Biochemist: The target is an SMP-30/gluconolactonase/LRE family protein from Colwelliaceae.

Target sequence: MTLILDKKFDLNCGLAEGCVWSAIDNAFYWVDIVKSHLYKYSLTYDSLQCFNTPEQPANIMLTQSSGLLLVSLFDGLYLFDVSKESWQLWLDVEPNKTLRINDGCVDVNGNIWLGTMLMSPDKQGIEHDMGKYGRLFKISPNKVATIEKEVIAIFNLATFSIDNNSFYYADSFTNEIYACDFDTSTSTLSNQHVFCKLDDKYGHPDGGTTDSEGFIWSARWDGKGIARISPNGELAQFYPLTTSQVTNVCFGGEDLKTVLVTTASLTNESEADGGSVQLFRCDVAGSLPNIVPISLNS

Starting binder: KDFDEAFYIARFVLLKIMRKKNEEDAEKVLEEFEKKAEGFYKEMYEMLKEIYEEKKEKNLSPEEVYDLYLEKLEELYKERRKKQ

In silico complex, binder last:
């Protein structure tokens, strides 16, 4: 089982992240956090578009409507209409402006799970209590936000198991991947435990996803590859890449066997492929991402 | 220049210095950061170097390193506000 390189975008992204496949749009989306860019790669047209974001972005979630995205920016969620190139604040999530949204995903019931982390002093110079740790928010399609976990240094991964009975997330600073039980009837987490901690040579967990066989794909920041981790928390395969800072991975294409991998050039100037975005073919399919059940009139 | 970029770099350096078996890589990352060390980067370099030395001397856990980073970052922010 191997990843076969199909296409490489030499974008020199500062910190590419937040990738997702939209079956409705037949396109991959991702962001460059540092450069405040959002990219769309259409498989239909084999074309790449780049859009400016009004603030630094973190990740992208899908909605019910073609070309309408819910995008995590610095401290809130924004609706982005791709055809109009227009941005609208949907929800201001994190009241402490020393924290920012870093990563997240959508559960089977359409709730958004977003992690925050310490960033830098408030850009506006407003005096605020310095936050210590990031938090995990659950946000309903009706804009009800609750804090579900605290004391997270660098929230990453995060993905649901294929059967929706487990939630996985990582703290890149502890280098641990945690598993929680997920109750689909209440959209609640319980029984958190350490699922996996790979050897330090594999770097740190960054973004990730779940494949159709129930394996967790963990992009390894400063690990020069992607770890495929079994449901039992054991390393099953490791896919080496050509650059050290591998930030995220997602599945797409009509058969869900196209794998998109994001990377970073930040602090990585000596590596030619740093900040590239690469597409691979894979023998194992992913699964469709869950969507937030909102539309243009919501 | 780019305050958010310096912060991302500092986080990268923190993750490198946390790696138990790779002192040489941590020292190389600190040396590269030192070469860029002017203005805010210099303040960040001094902070990260102090954290690295204390981690080495006391064999700090990841949580202890992160708490130390939070303390020093708060001090750095307070000092910058005094100068404004």
């Amino acid at each position: 089982m191997t990843l076969i390189l199909d296409k490489k975008f030499d974008l020199n992204c500062g910190l590419a992240e937040g990738c997702v496949w939209s079956a409705i749009d037949n396109a991959f989306y991702w962001v460059d956090i540092v450069k405040s860019h959002l990219y769309k790669y259409s498989l239909t047209y084999d074309s790449l578009q780049c859009f400016n974001t009004p603030e630094q972005p973190a990740n992208i979630m899908l909605t019910q409507s073609s070309g309408l995205l819910l995008v995590s920016l610095f401290d809130g969620l924004y609706l982005f209409d791709v055809s109009k190139e227009s941005w609208q604040l949907w929800l201001d999530v994190e009241p402490n402006k020393t924290l920012r949204i870093n990563d997240g995903c959508v559960d089977v019931n359409g709730n958004i799970w977003l992690g925050t982390m310490l960033m830098s002093p408030d850009k506006q110079g407003i005096e605020h209590d310095m936050g210590k740790y990031g938090r995990l928010f659950k946000i309903s399609p009706n804009k009800v936000a609750t804090i579900e976990k605290e004391v997270i240094a660098i929230f990453n991964l995060a993905t649901f198991s294929i059967d929706n009975n487990s939630f996985y997330y990582a703290d890149s600073f502890t280098n641990e991947i945690y598993a929680c039980d997920f109750d689909t009837s209440t959209s609640t987490l319980s029984n958190q435990h350490v699922f996996c901690k790979l050897d330090d040579k594999y770097g740190h967990p960054d973004g990730g996803t779940t494949d159709s066989e129930g394996f967790i794909w963990s992009a390894r920041w400063d690990g020069k590859g992607i770890a495929r981790i079994s449901p039992n928390g054991e390393l099953a395969q490791f896919y080496p890449l050509t650059t050290s800072q591998v930030t995220n991975v997602c599945f797409g294409g009509e058969d869900l066997k196209t794998v998109l991998v994001t990377t970073a050039s930040l602090t990585n100037e000596s590596e030619a492929d740093g900040g590239s975005v690469q597409l691979f073919r894979c023998d194992v399919a992913g699964s469709l991402p869950n969507i937030v059940p909102i539309s243009l009139n919501s | 220049k780019d305050f958010d970029e310096a912060f991302y770099i500092a986080r990268f350096v923190l993750l490198k210095i946390m790696r138990k078996k790779n002192e040489e890589d941590a020292e190389k990352v600190l040396e590269e950061f030192e070469k860029k060390a002017e203005g805010f980067y210099k303040e960040m370099y001094e902070m990260l170097k102090e954290i690295y030395e204390e981690k080495k001397e006391k064999n700090l856990s990841p949580e202890e390193v992160y708490d130390l980073y939070l303390e020093k970052l708060e001090e750095l922010y307070k000092e910058r506000r005094k100068k404004q």

Structural biologist: Every structure and binding effect here is computed, not measured.

Biochemist: What happens in the first candidate, with the binder swaps Leu15Met and Asp67Gly?

Structural biologist: Leu15 sits against target Ile154, Phe173, His204 and Trp221, while Asp67 hydrogen-bonds to target Tyr133. Computed binding goes up sharply, making this the incumbent, the design that further swaps build on. Met15 trades target Trp221 for Ser172, and Gly67 loses the hydrogen bond. Flexible methionine may fit better, but either swap could be responsible.

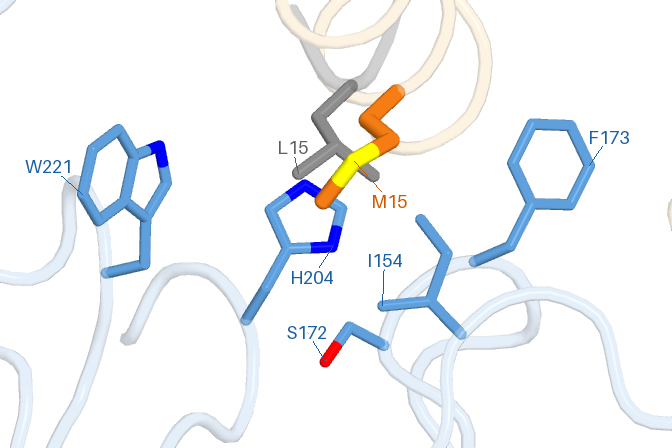
Leu15Met, with the old side chain gray, the new one orange, and target Ile154, Ser172, Phe173, His204 and Trp221 blue. Each close-up shows one of several predicted models, with close polar atoms joined by dashes; a bond that most other predictions lack is treated as absent in the text.

Biochemist: What about Phe3Asn with Tyr8Leu?

Structural biologist: Phe3, in a loop, touches target Asp122; Tyr8, on helix 1, grazes target Arg100, Met119 and Ser120. The predicted effect is negative, so the incumbent stays. Leu8 meets target Leu15, Met119 and Leu266, but Asn3 finds no stable partner. Losing aromatic surface may outweigh the new contacts.

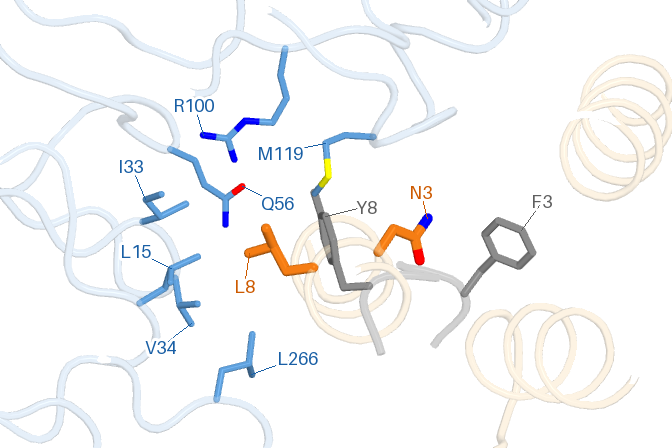
Tyr8Leu and Phe3Asn, with target Leu15, Arg100, Met119 and Leu266.

Biochemist: And Phe3Glu with Arg19Ala?

Structural biologist: Phe3 again starts beside target Asp122, and Arg19 forms salt bridges with target Asp200 and Asp222 and a hydrogen bond to His204. The pair is computed to be unfavorable. Glu3 makes no lasting contact and Ala19 hardly reaches Asp200, probably leaving that acidic patch short of a positive partner.

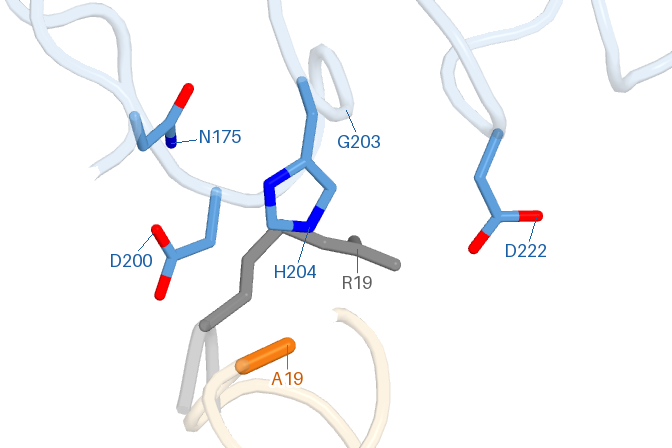
Arg19Ala, with target Asp200, His204 and Asp222.

Biochemist: How do Met15Ile and Glu74Gln fare?

Structural biologist: Met15 lies against target Ile154, Ser172, Phe173 and His204; Glu74 touches target Met130 and pairs with Lys132. Computed binding goes down steeply. Ile15 loses Ser172, and Gln74 loses the salt bridge. Branching near the backbone may suit position 15 poorly, though the effects aren't separated.

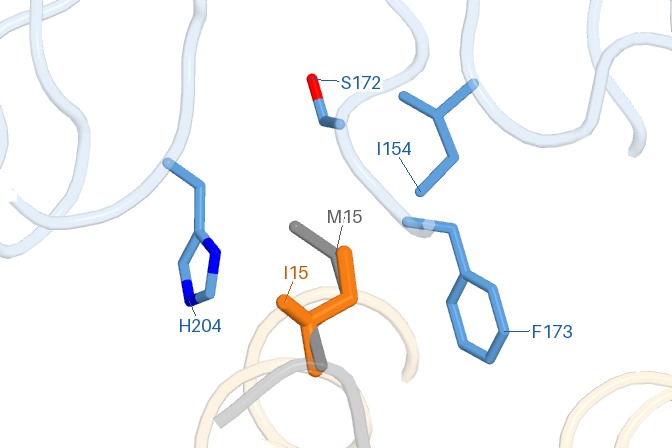
Met15Ile among target Ile154, Ser172, Phe173 and His204.

Biochemist: What do Phe7Met and Arg11Leu do?

Structural biologist: Phe7 lines the target loop from Leu118 to Pro121. Arg11 touches target Met117 and Ile154 and hydrogen-bonds to the Leu118 backbone. The predicted effect is positive, and both swaps join the incumbent. Met7 keeps most of the loop contact, while Leu11 meets target Ile154 and Phe173, a hydrophobic surface that plausibly prefers leucine to a charge.

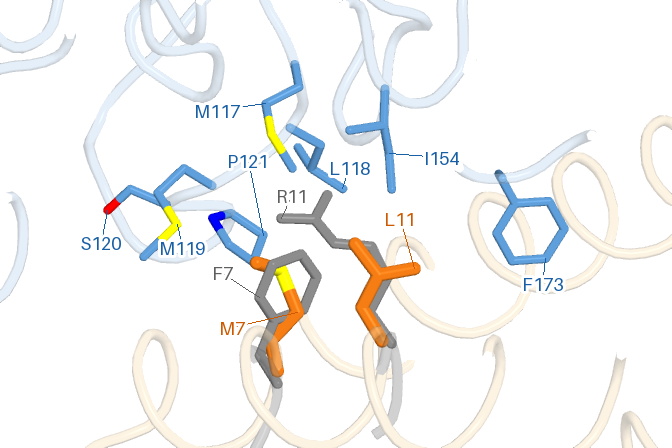
Phe7Met and Arg11Leu, with target Leu118, Met119, Pro121, Ile154 and Phe173.

Biochemist: Next, Phe12Ser with Tyr66Trp?

Structural biologist: Phe12 rests on target Trp221 and Leu266; Tyr66, on helix 4, nestles against target Tyr133, Ala153 and Phe173. Computed binding goes down. Ser12 hydrogen-bonds to Trp221 but loses Leu266, and Trp66 adds target Ile154 and a hydrogen bond to the Lys132 backbone. Those bonds apparently cannot replace the original rings' fit.

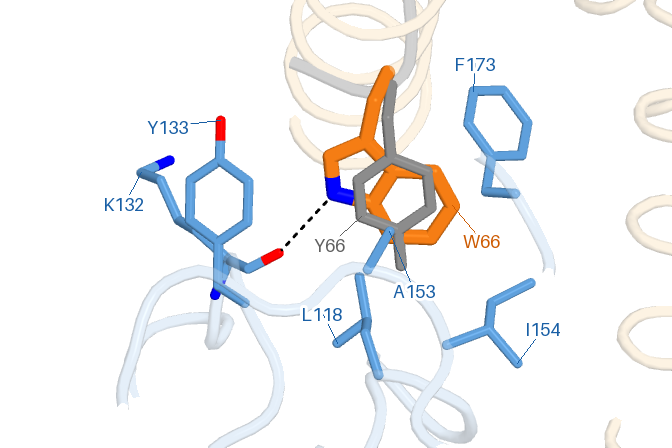
Tyr66Trp, with target Lys132, Tyr133, Ala153, Ile154 and Phe173.

Biochemist: Suppose the swaps there are Phe12Arg and Tyr66Val?

Structural biologist: They remove the same rings from target Trp221 and Tyr133, and the predicted effect is strongly negative. Arg12 forms a salt bridge with target Asp206, Val66 trades target Ala153 for Ile152, and the binder shifts. The rings may help hold it in place.

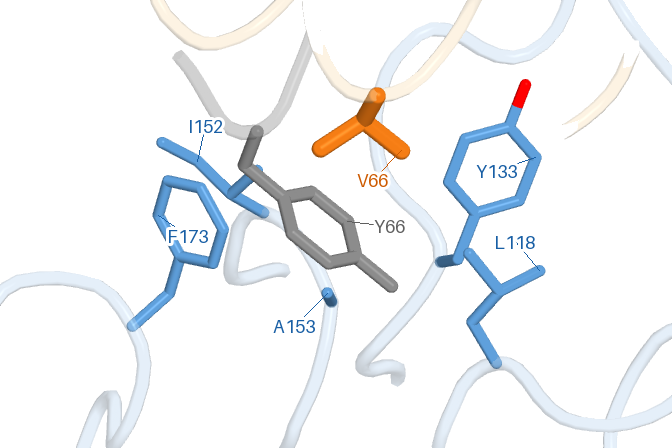
Tyr66Val, with target Tyr133, Ile152, Ala153 and Phe173.

Biochemist: What about Lys1Glu and Ile9Val?

Structural biologist: Lys1 has no consistent partner, and Ile9 touches target Thr267. Computed binding is essentially unchanged, so neither swap is kept. Glu1 stays free and Val9 only brushes Thr267, suggesting that these side chains contribute little.

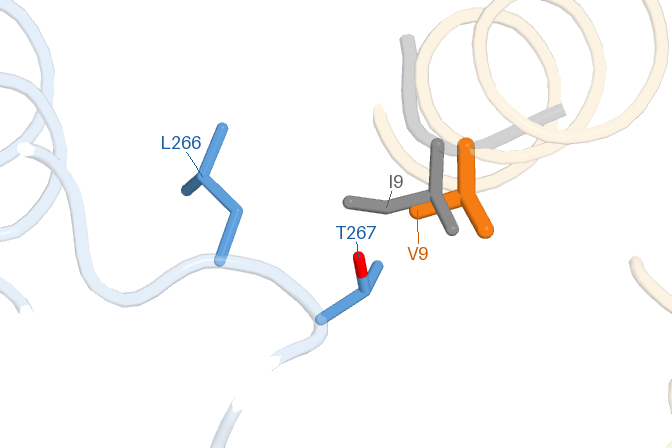
Ile9Val beside target Leu266 and Thr267.

Biochemist: And Ile9Leu with Tyr66Ile?

Structural biologist: Ile9 starts against target Thr267, and Tyr66 against target Tyr133, Ala153 and Phe173. This candidate is computed to be highly unfavorable. Leu9 keeps its contact and Ile66 adds target Leu118 and Ile152, but the binder moves and its Asp4 loses target Ser120. A branched side chain probably stands in poorly for the flat ring.

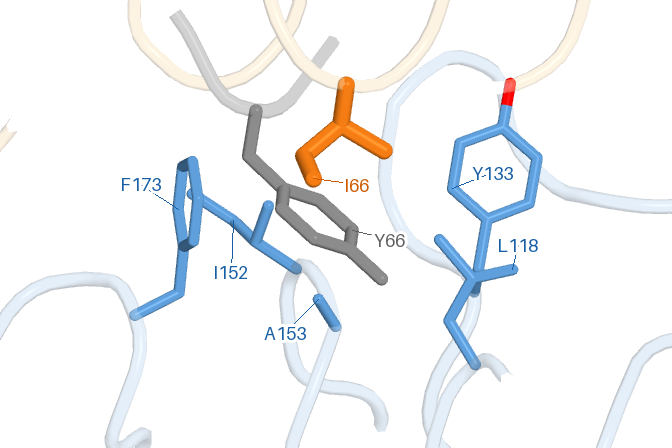
Tyr66Ile, with target Leu118, Tyr133, Ile152, Ala153 and Phe173.

Biochemist: How about Ala6Pro with Glu74Phe?

Structural biologist: Ala6 makes no lasting contact, and Glu74 leans on target Met130. Computed binding goes up, and this becomes the incumbent. Pro6 also lacks a partner, whereas Phe74 reaches target Leu118, Pro121 and Lys132. Added hydrophobic contact is the likely reason, though proline might contribute by reshaping the start of helix 1.

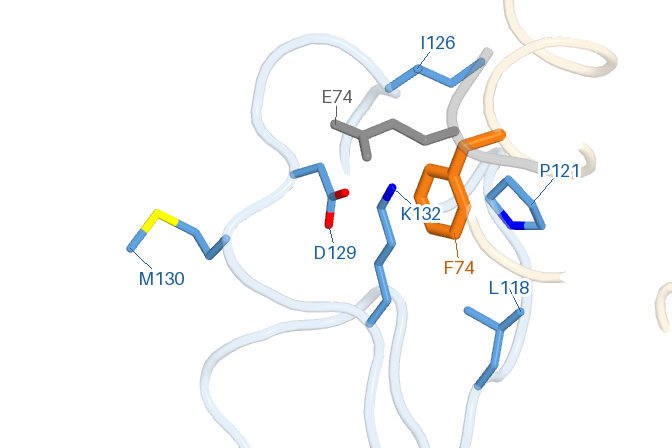
Glu74Phe, with target Leu118, Pro121, Met130 and Lys132.

Biochemist: What follows from Pro62Lys and Tyr66Trp?

Structural biologist: Pro62 touches target Thr174, and Tyr66 its usual site around target Tyr133. The predicted effect is negative. Trp66 keeps those partners; Lys62 hydrogen-bonds to the Thr174 backbone but approaches target Lys197. Charge repulsion or the bulkier ring could be the cost.

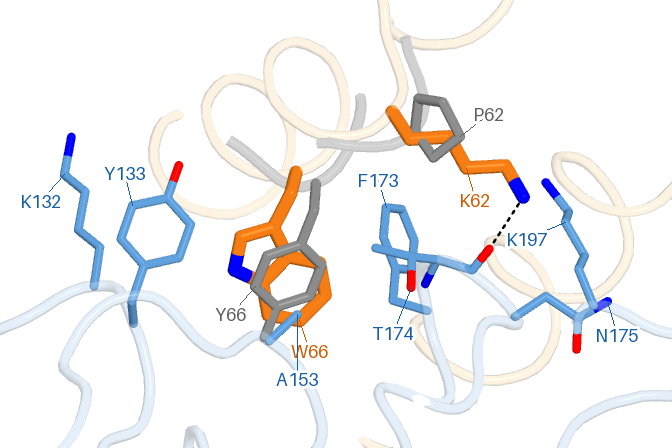
Tyr66Trp and Pro62Lys, with target Tyr133, Phe173, Thr174 and Lys197.

Biochemist: And Phe12Ser with Gly67Ser?

Structural biologist: Phe12 spans target Trp221 and Leu266, while Gly67 skims target Tyr133. Computed binding goes down a long way. Ser12 keeps Trp221 and hydrogen-bonds to target Thr267 but loses Leu266; Ser67 remains marginal. The missing ring seems the likelier cause.

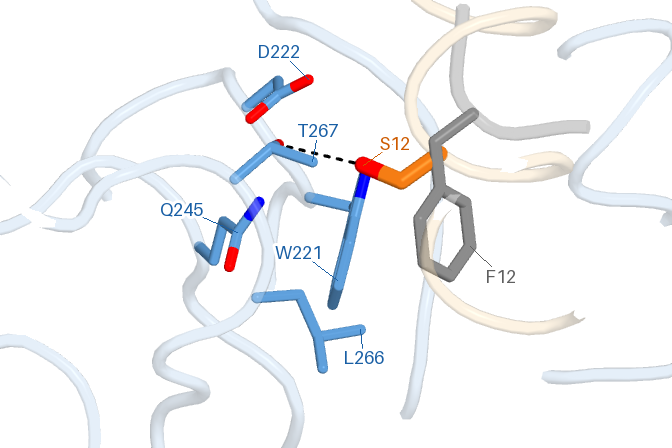
Phe12Ser, with target Trp221, Leu266 and Thr267.

Biochemist: What about Ile9Val with Lys16Pro?

Structural biologist: Ile9 lightly touches target Leu266 and Thr267, as Lys16 does target Asp222. The pair is computed to be very unfavorable, and no reliable bound arrangement emerges. Since an earlier candidate tolerates Val9, I suspect that proline, lacking a backbone amide hydrogen, disrupts helix 1 beside binder Met15.

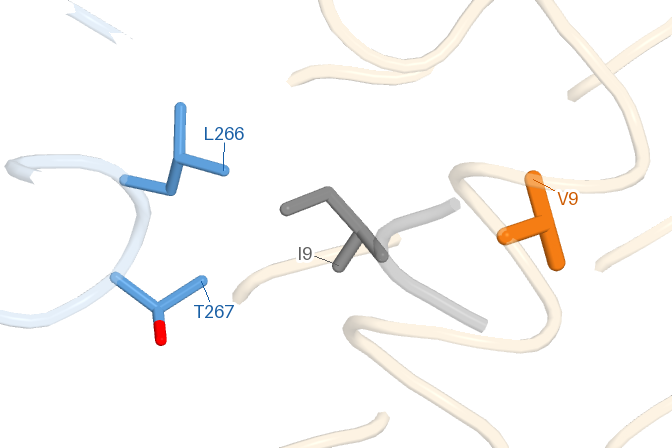
Ile9Val, with target Leu266 and Thr267.

Biochemist: How do Lys1Gly and Tyr66Trp fare?

Structural biologist: Lys1 now grazes target Glu55, Gln56 and Lys123; Tyr66 still meets target Tyr133, Ala153 and Phe173. The predicted effect is strongly negative. Gly1 loses contact, Trp66 adds target Ile154, and binder Phe3 leaves target Val34 and Leu266. These contacts don't readily explain so large a drop.

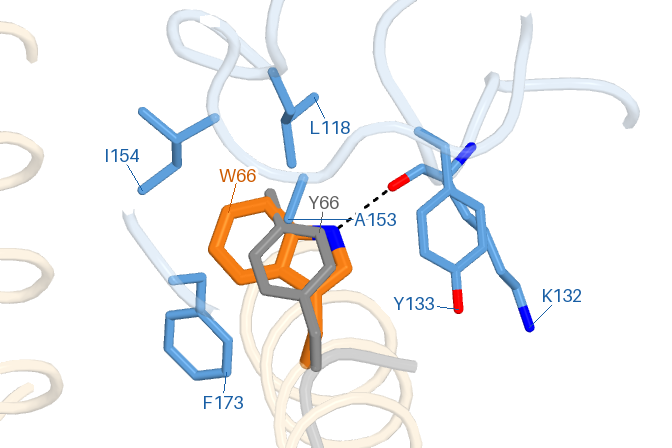
Tyr66Trp among target Tyr133, Ala153, Ile154 and Phe173.

Biochemist: And Tyr66Arg with Glu71Tyr?

Structural biologist: Tyr66 occupies that same site, and Glu71 has no regular partner. Computed binding goes down sharply. Arg66 keeps tyrosine's neighbors, while Tyr71 engages nothing steadily. A charge probably sits badly on this largely nonpolar surface.

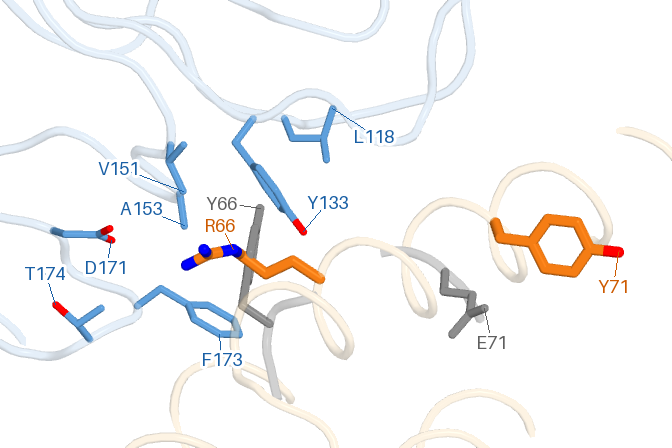
Tyr66Arg and Glu71Tyr, with target Tyr133, Ala153 and Phe173.

Biochemist: What do Phe12Trp and Arg19Lys do?

Structural biologist: Phe12 contacts target Trp221 and Leu266; Arg19 touches target Asp200 and Gly203, hydrogen-bonds to His204 and pairs with Asp222. The candidate is computed to be unfavorable. Trp12 adds target Thr267, but Lys19 retains only Asp200. Charge alone seemingly cannot replace arginine's reach and hydrogen bonding.

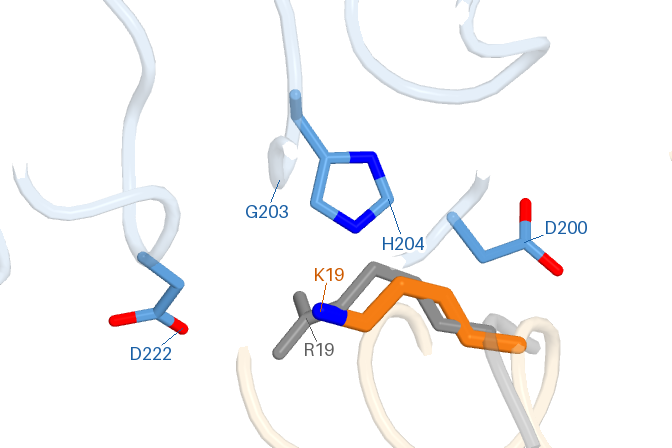
Arg19Lys, with target Asp200, Gly203, His204 and Asp222.

Biochemist: Which design comes out best overall?

Structural biologist: The incumbent carrying Leu15Met, Asp67Gly, Phe7Met, Arg11Leu, Ala6Pro and Glu74Phe. Its computed binding is far above the starting binder's, with a confidently predicted interface.

Final binder: KDFDEPMYIALFVLMKIMRKKNEEDAEKVLEEFEKKAEGFYKEMYEMLKEIYEEKKEKNLSPEEVYGLYLEKLFELYKERRKKQ

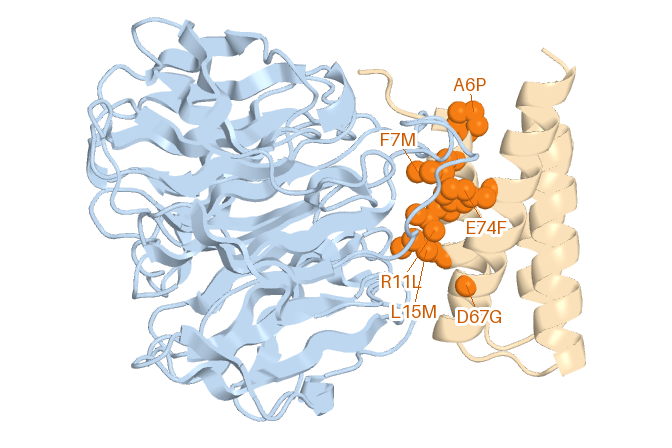
The final complex, with the target pale blue, the binder pale orange and side chains that differ from the start as orange spheres.

Biochemist: So what does this target want from a binder?

Structural biologist: The predictions favor a broad hydrophobic face on helices 1 and 4, although paired swaps make each position's preference an inference. Binder Leu11 and Met15 supply nonpolar side chains for target Ile154 and Phe173, with binder Leu14, Met18 and Val65 also surrounding that ring. Flexible Met7 lies along target Leu118 and Met119.

Aromatic rings are favored at binder Phe12, against target Trp221; Tyr66, against target Tyr133 and Phe173; and Phe74, against target Leu118 and Pro121. Among polar contacts, the predictions favor keeping binder Arg19 for target His204 and Asp222.

They argue against replacing binder Tyr66, since every candidate with tryptophan, valine, isoleucine or arginine there loses ground. They also disfavor serine or arginine at binder position 12, isoleucine at 15, proline at 16, a shorter side chain at 19 and lysine near target Lys197.